# Fitting a minibinder around a phenylalanine loop

A phenylalanine on a target loop was the landmark of this site, with side chains from two binder helices gathered around it. The target was the Microcin J25-processing protein McjB C-terminal domain-containing protein from Bacillaceae, and the binder was a 63-residue minibinder. Every structure and binding outcome here was predicted computationally, not measured.

Target sequence: MMKYIQIIYETLLVNYYLKKYEFGYITELYGSKYGQLNQEGDMEKEKLTRLLNKIDKVCFWFFGNAQCLHRSLIGFKLVRKWGLPAELVIGVKKFPFGSHAWLEHDGSVVNDIQTVKESYIEVLRIGGQK

Starting binder: SRRRRYEAIQFLLLEGGSMSAEDYAQKIADAPNLSPEKKARLERLFEEAREALEEVFEENGIQ

Backbone model:
């Protein structure tokens, strides 16, 4: 099982990367390094939800808010290492103007409300199959 | 360009997301410790992000 200490390490690492490197480089690095992991496991929905909730708790502890990019990058790496083919998605919308990042697995949003897929125009997807 | 698009996405995810231009301008106007120069810069960055993503919105039928 994923322990909070490992999630804390990954949170610090992601935050360091986002401060040191350009956004595009980080998304490409995570996609190339973790997006090719094999689909060998079928994690129960309850276990996936618990992992993603732990990630959210750690991110709120460090940053005090949602930090959708941080939690989605951490989740992408850890879920992929667990053997599930999660995809990182980034969308934009005009009204109100904004951007959001989330994770998908099997066509469903797994670390946010389902309506984010409907509210945002997808502009970047990491780890996807066509 | 791709760099401008990525800079816009990063700005919106970390700084200025999920509000109208009017709401963002009001938020900046109400900030107690920002110089007029810094307020203008933040409003410019917001507008630059809108410009960088305009093609995406036009391709999807959004004005």
């Amino acid at each position: 099982m994923m322990k909070y200490i490992q999630i804390i390490y990954e949170t610090l690492l992601v935050n360091y990367y986002l401060k040191k490197y350009e956004f595009g480089y980080i998304t490409e690095l995570y996609g190339s390094k973790y997006g090719q992991l094999n689909q060998e496991g079928d994690m129960e929905k309850e276990k996936l939800t618990r992992l993603l909730n732990k990630i959210d708790k750690v991110c709120f502890w460090f940053f005090g808010n949602a930090q959708c990019l941080h939690r989605s990058l951490i989740g992408f790496k850890l879920v992929r290492k667990w053997g599930l083919p999660a995809e990182l998605v980034i969308g934009v919308k005009k009204f109100p103007f904004g951007s959001h990042a989330w994770l998908e697995h099997d066509g469903s949003v797994v670390n946010d409300i389902q309506t984010v897929k409907e509210s945002y125009i997808e502009v970047l997807r990491i780890g996807g199959q066509k | 360009s791709r760099r401008r698009r990525y800079e816009a996405i990063q700005f919106l995810l970390l700084e200025g997301g999920s509000m109208s231009a009017e709401d963002y301008a009001q938020k900046i106007a109400d900030a107690p410790n920002l110089s007029p120069e810094k307020k203008a810069r933040l409003e410019r960055l917001f507008e630059e992000a809108r410009e960088a993503l305009e093609e995406v919105f036009e391709e999807n039928g959004i004005q």

That phenylalanine, the target's Phe97, lay against Leu12 of the binder's first helix and Phe46, Ala49, Arg50, Leu53 and Phe57 of its third. The first helix also covered the target's Phe23. Each round made swaps in the current lead, the best binder so far, and was compared with it.

## The first helix and the loop after it

Round 1 swapped Leu12 to Asn and Ser18 to His. Leu12 had rested on the target's Phe97, Gly98 and Ser99, while Ser18 only grazed that stretch. Predicted binding was sharply reduced, and no reliable complex emerged. A polar amide probably made a poor substitute for leucine beside an aromatic ring, though histidine may have contributed.

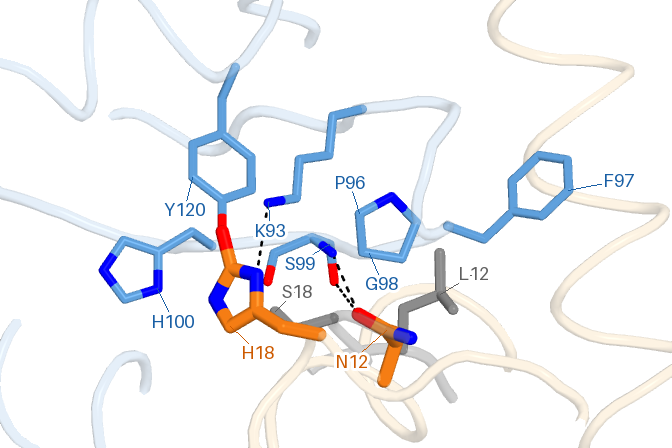
Leu12 to Asn and Ser18 to His near the target's Phe97, Gly98 and Ser99, with old side chains gray, new ones orange and target residues blue. The close-ups each come from a single predicted structure, whose polar contacts are dashed; some don't hold up in repeat predictions, and the text doesn't count them.

Round 2 changed Gly17 to Asn and Ser18 to Gly, two loop residues that had only brushed the target's Phe97 and Gly98. Computed binding went up, and this became the current lead. Asn17 hydrogen-bonded to the backbone of the target's Ser99, and Gly18 made a backbone-to-backbone hydrogen bond with Phe97, a role earlier held by the binder's Met19. Glycine's flexibility may have let the loop settle against the target, but the two swaps shared the credit.

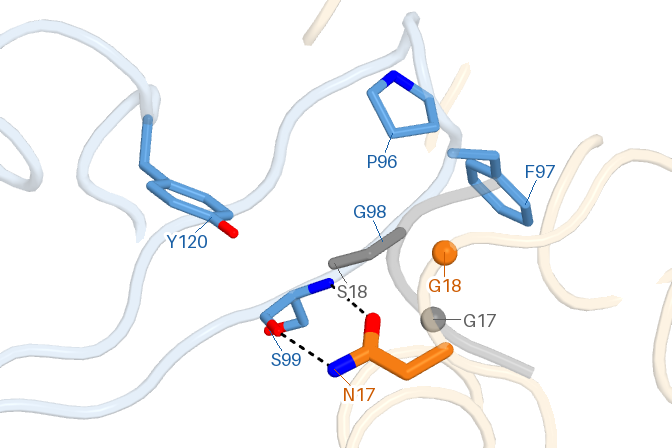
Gly17 to Asn and Ser18 to Gly beside the target's Phe97, Gly98 and Ser99.

In round 3, Leu12 to Trp was paired with Met19 to Leu. Leu12 lay along the target's Phe97 to Ser99, and Met19 now had little contact with Phe97. The pair was predicted to be strongly deleterious. The binder could not be placed with confidence, perhaps because tryptophan's double ring needed more room than leucine's space offered.

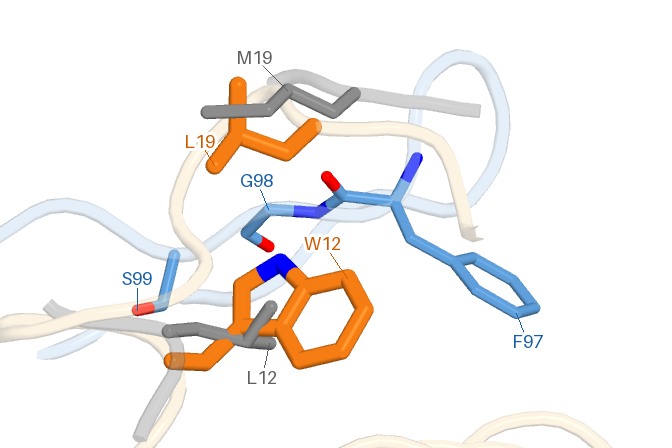
Leu12 to Trp and Met19 to Leu near the target's Phe97, Gly98 and Ser99.

Round 4 swapped Tyr6 to Ile and Leu13 to Asn. Tyr6 had covered the target's Phe23 and Gly24, and Leu13 had met Phe23, Leu69, Ser99 and His100. Computed binding went far down. Ile6 still reached Phe23, but Asn13 only skimmed Leu69 and Ser99. Lost nonpolar packing at position 13 was the likelier cause, and a new contact between the binder's Val56 and the target's Ile121 did not compensate.

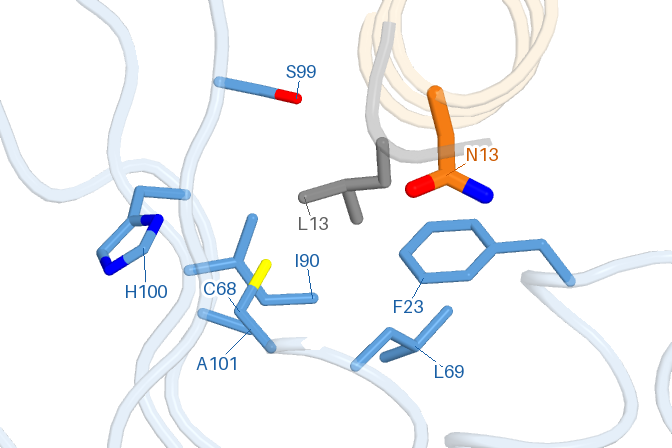
Leu13 to Asn among the target's Phe23, Leu69, Ser99 and His100.

## Both sides of the target's Phe97

Round 5 took Met19 to Ala and Phe57 to Ala. Met19 was marginal to the interface, whereas Phe57 spanned the target's Val92, Lys93, Lys94, Phe97 and Ile121. Predicted binding was greatly reduced, with no dependable arrangement of the two chains. A methyl group presumably could not cover the broad surface that the ring had occupied.

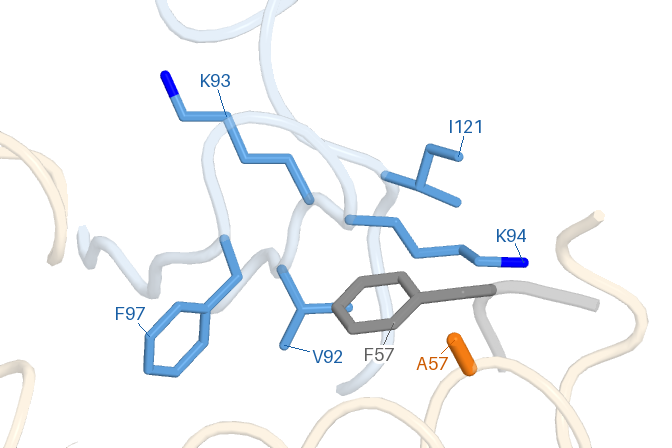
Phe57 to Ala beside the target's Val92, Lys94, Phe97 and Ile121.

Round 6 tried Leu12 to Ile and Leu53 to Met. Both leucines touched the target's Phe97, with Leu53 also on Val92. The swaps were predicted to be deleterious. Both new residues kept their partners, but the binder's Ala49 left Phe97, its Ile62 left Phe95, and its Gln10 lost a hydrogen bond to the backbone of Phe23. Differently shaped side chains may have shifted how the helices sat, even with hydrophobicity preserved.

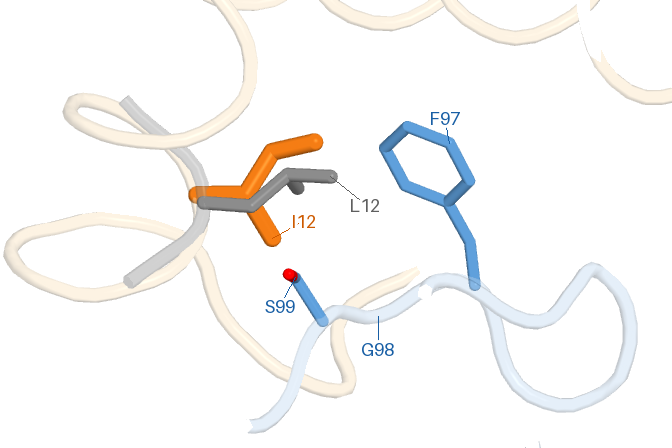
Leu12 to Ile against the target's Phe97, Gly98 and Ser99.

Round 7 combined Leu12 to Thr with Ala49 to Leu, changing two residues that bordered the target's Phe97. Computed binding went down steeply, and the prediction gave no trustworthy complex. Threonine is shorter and more polar than leucine and less at home in a helix, while the larger Leu49 may have crowded the ring. Either could have been responsible.

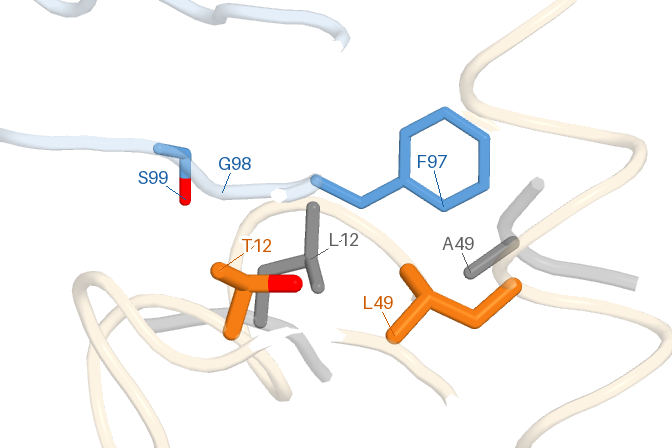
Leu12 to Thr and Ala49 to Leu around the target's Phe97.

In round 8, the swaps were Leu12 to Phe and Leu53 to Asp, again replacing the leucines on the target's Phe97 and Val92. Predicted binding was heavily reduced, leaving the binder's placement uncertain. Burying aspartate against nonpolar groups would strip water from its charge without supplying a partner. The bulk of Phe12 may have added to the cost.

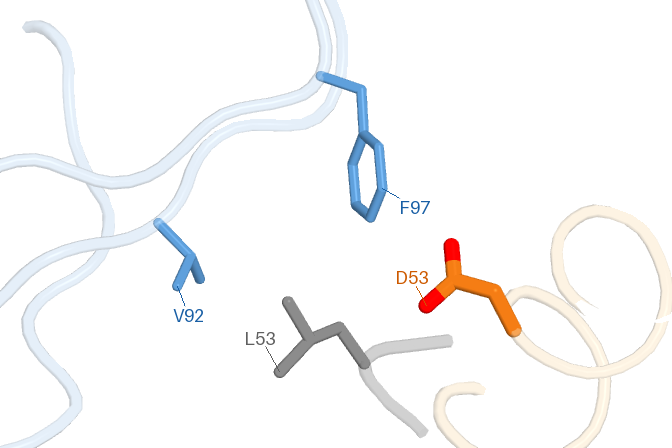
Leu53 to Asp near the target's Val92 and Phe97, with the variant overlaid on the earlier design's pose.

Round 9 changed Asn17 to Gly and Phe57 to Ile. Asn17 had bonded to the backbone of the target's Ser99, and Phe57 had stretched from Phe97 to Ile121. This was predicted to be highly deleterious, and no convincing complex formed. Glycine had no side chain to make the bond, and isoleucine, like alanine before it, probably lacked the ring's reach.

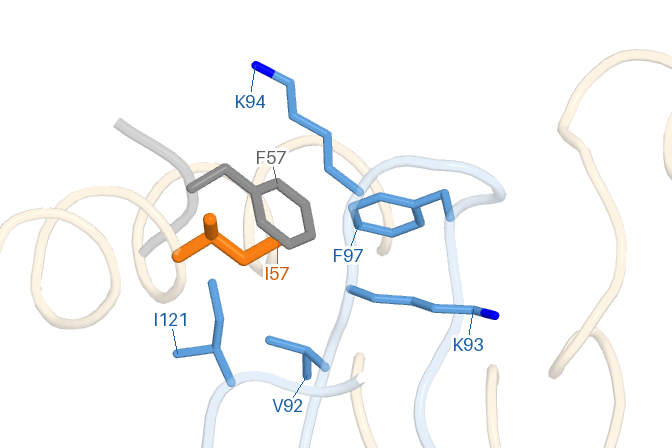
Phe57 to Ile beside the target's Val92, Lys94, Phe97 and Ile121.

Round 10 swapped Arg2 to Leu and Leu53 to Ile. Arg2 had no consistent partner in this lead, while Leu53 sat on the target's Val92 and Phe97. Computed binding went a long way down. Ile53 kept both contacts, yet the binder's Ala49 and Phe57 came off Phe97, and its Ile62 traded the target's Lys94 for Ile121. Isoleucine branches closer to the backbone than leucine, which may have disturbed its neighbours' fit.

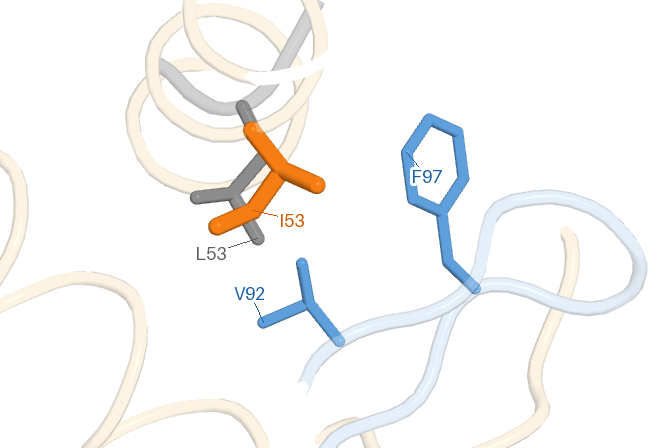
Leu53 to Ile against the target's Val92 and Phe97.

## The helix faces and their charged edges

Round 11 paired Leu13 to Arg with Asn17 to Tyr. Leu13 had nestled among the target's Phe23, Leu69, Ser99 and His100, and Asn17 had bonded to Ser99. Predicted binding was severely reduced, with no well-defined complex. Arginine probably brought charge into a spot suited to hydrocarbon, and tyrosine was unlikely to reproduce the compact amide's hydrogen bond.

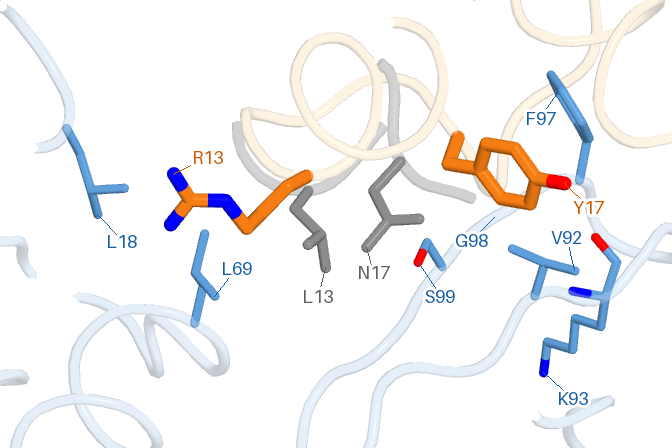
Leu13 to Arg and Asn17 to Tyr near the target's Leu69, Phe97 and Ser99, overlaid on the earlier design's pose.

Round 12 took Ile9 to Lys and Asn60 to Met. Ile9 had leaned on the target's Phe23, and Asn60 on Ile121. The pair was predicted to be very deleterious, and the binder found no reliable position. Lysine's charge facing a nonpolar patch was the more plausible problem, although methionine was not tested separately.

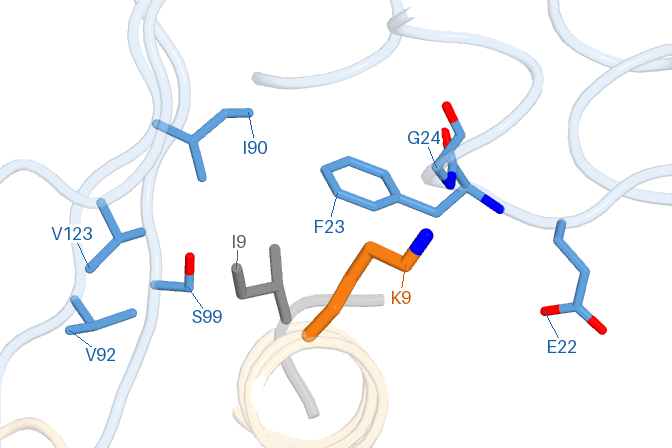
Ile9 to Lys near the target's Phe23, Ile90, Val92 and Val123, overlaid on the earlier design's pose.

Round 13 swapped Tyr6 to Leu and Phe46 to Tyr. Tyr6 had lain over the target's Phe23 and Gly24, and Phe46 against Phe97. Predicted binding was improved, and both swaps entered the current lead. Leu6 retained Phe23 and Tyr46 retained Phe97, while the binder's Gln10 lost its hydrogen bond to the backbone of Phe23. These contacts did not explain the gain, nor show which swap supplied it.

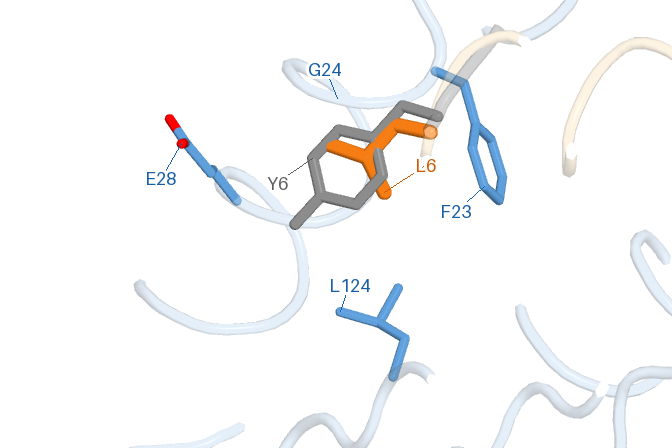
Tyr6 to Leu beside the target's Phe23 and Gly24.

Round 14 changed Ile9 to Ala and Arg50 to Ala. In the new lead, Ile9 touched the target's Phe23, Ile90 and Val123, and Arg50 flanked Phe97. Computed binding went down. Ala50 still met Phe97, but Ala9 hardly reached the target, suggesting an underfilled nonpolar patch. The binder's Leu6 picked up the target's Leu124, while its Arg3 lost a salt bridge to Glu22 and its Ala49 left Phe97.

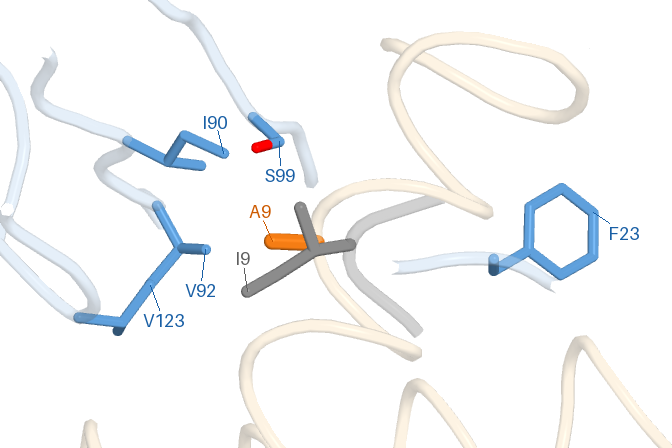
Ile9 to Ala facing the target's Phe23, Ile90 and Val123.

In round 15, Arg2 to Lys accompanied Arg50 to Ser. Arg2 by now formed a salt bridge with the target's Glu28, and Arg50 touched Phe97. Predicted binding was essentially unchanged, so the current lead stayed. Lys2 only grazed Glu28, Ser50 kept contact with Phe97, and the binder's Glu54 lost its salt bridge to the target's Lys94. Position 50 apparently did not need a long side chain, which pointed toward Ala9 as the previous round's weakness.

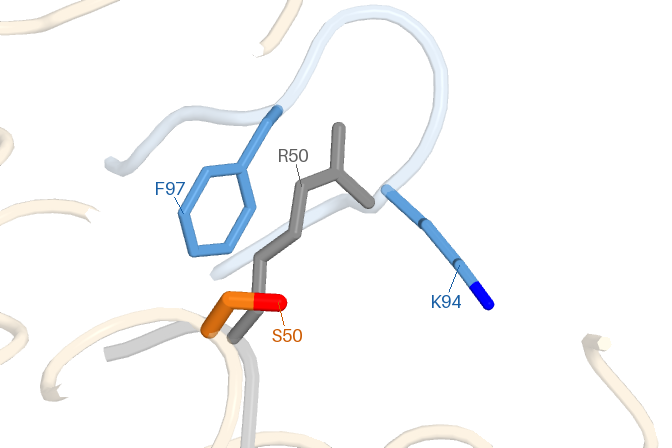
Arg50 to Ser near the target's Lys94 and Phe97.

Round 16 tried Leu13 to Met and Glu54 to Leu. Leu13 sat against the target's Leu69, Ser99 and His100, and Glu54 paired with Lys94. Predicted binding was reduced. Met13 reached further, adding the target's Phe23, Cys68 and Ala101, while Leu54 had no lasting partner. The binder's Ile9 moved from Phe23 and Val123 toward Val92 and Ser99, and its Leu12 left Ser99. Because the salt bridge had vanished without evident cost in round 15, this rearrangement may have mattered more.

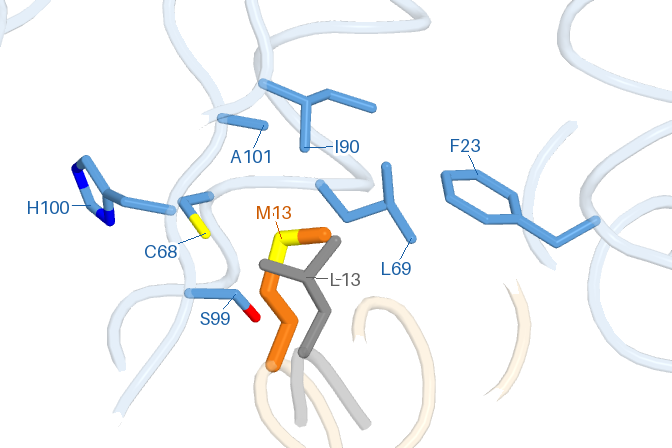
Leu13 to Met among the target's Phe23, Cys68, Leu69, His100 and Ala101.

Round 17 swapped Arg2 to Gln and Gln10 to Lys. Arg2 had paired with the target's Glu28, and Gln10 had rested on Phe23. The change was predicted to be about neutral and was not kept. Gln2 made no steady contact, but Lys10 touched the target's Leu18 and Phe23 and hydrogen-bonded to the backbones of Leu18 and Tyr21. The binder's Glu7 also engaged Glu22 and Phe23. Gains and losses may have cancelled, or these polar contacts may have been worth little in competition with water.

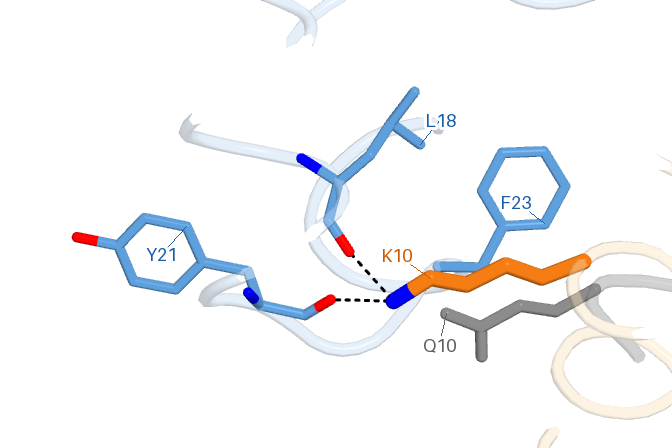
Gln10 to Lys beside the target's Leu18, Tyr21 and Phe23.

Round 18 combined Leu14 to Arg with Asn17 to Gly. Leu14 had been at the fringe of the target's Leu69, and Asn17 had bonded to the backbone of Ser99. Computed binding went down. Arg14 found no stable partner, and Gly17 only brushed the target's Phe97 and Gly98. Losing the hydrogen bond was a likely cause, consistent with round 2, though arginine's share remained unknown.

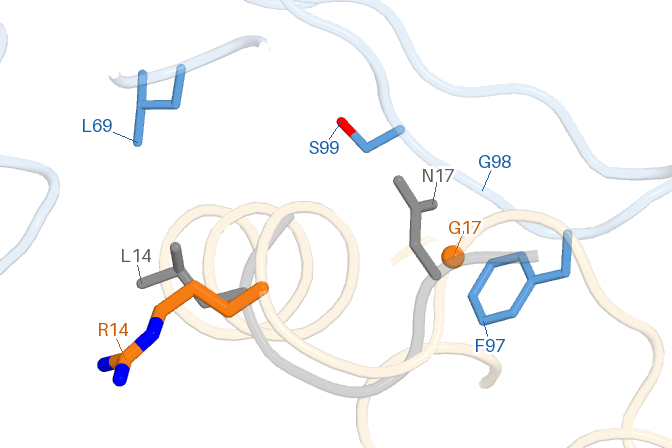
Leu14 to Arg and Asn17 to Gly near the target's Leu69, Phe97 and Ser99.

## The whole interface

The best design overall came from round 13 and carried Tyr6 to Leu, Gly17 to Asn, Ser18 to Gly and Phe46 to Tyr. Its predicted binding was greatly improved over the start, and its interface was modelled with confidence.

Final binder: SRRRRLEAIQFLLLEGNGMSAEDYAQKIADAPNLSPEKKARLERLYEEAREALEEVFEENGIQ

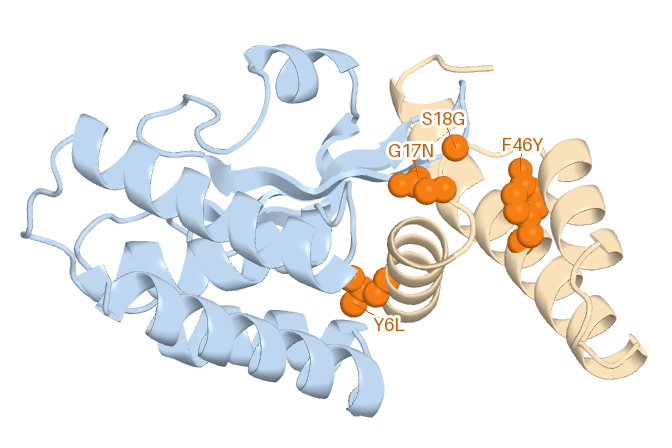
The final complex, with the target pale blue, the binder pale orange and side chains that differ from the start as orange spheres.

Since every swap came in a pair, preferences at single positions remained inferences. Around the target's Phe97, the predictions favored leucine at binder positions 12 and 53, a small residue at 49 and a broad aromatic ring at 57. They favored Ile9 against the target's Phe23, Ile90 and Val123, and Leu13 against Leu69 and His100. In the binder's loop, they favored Asn17 and Gly18 for hydrogen bonds to the target's backbone at Ser99 and Phe97. Leu6 and Tyr46 were favored together, while positions 2, 10 and 50 appeared more tolerant.

The predictions argued against charged or polar side chains at positions 9, 12, 13 and 53, against shrinking Ile9 or Phe57, and against large rings at 12. Even exchanging leucine for isoleucine or methionine at the central positions accompanied lower predicted binding, so this target appeared to want exact side-chain shape as well as nonpolar character.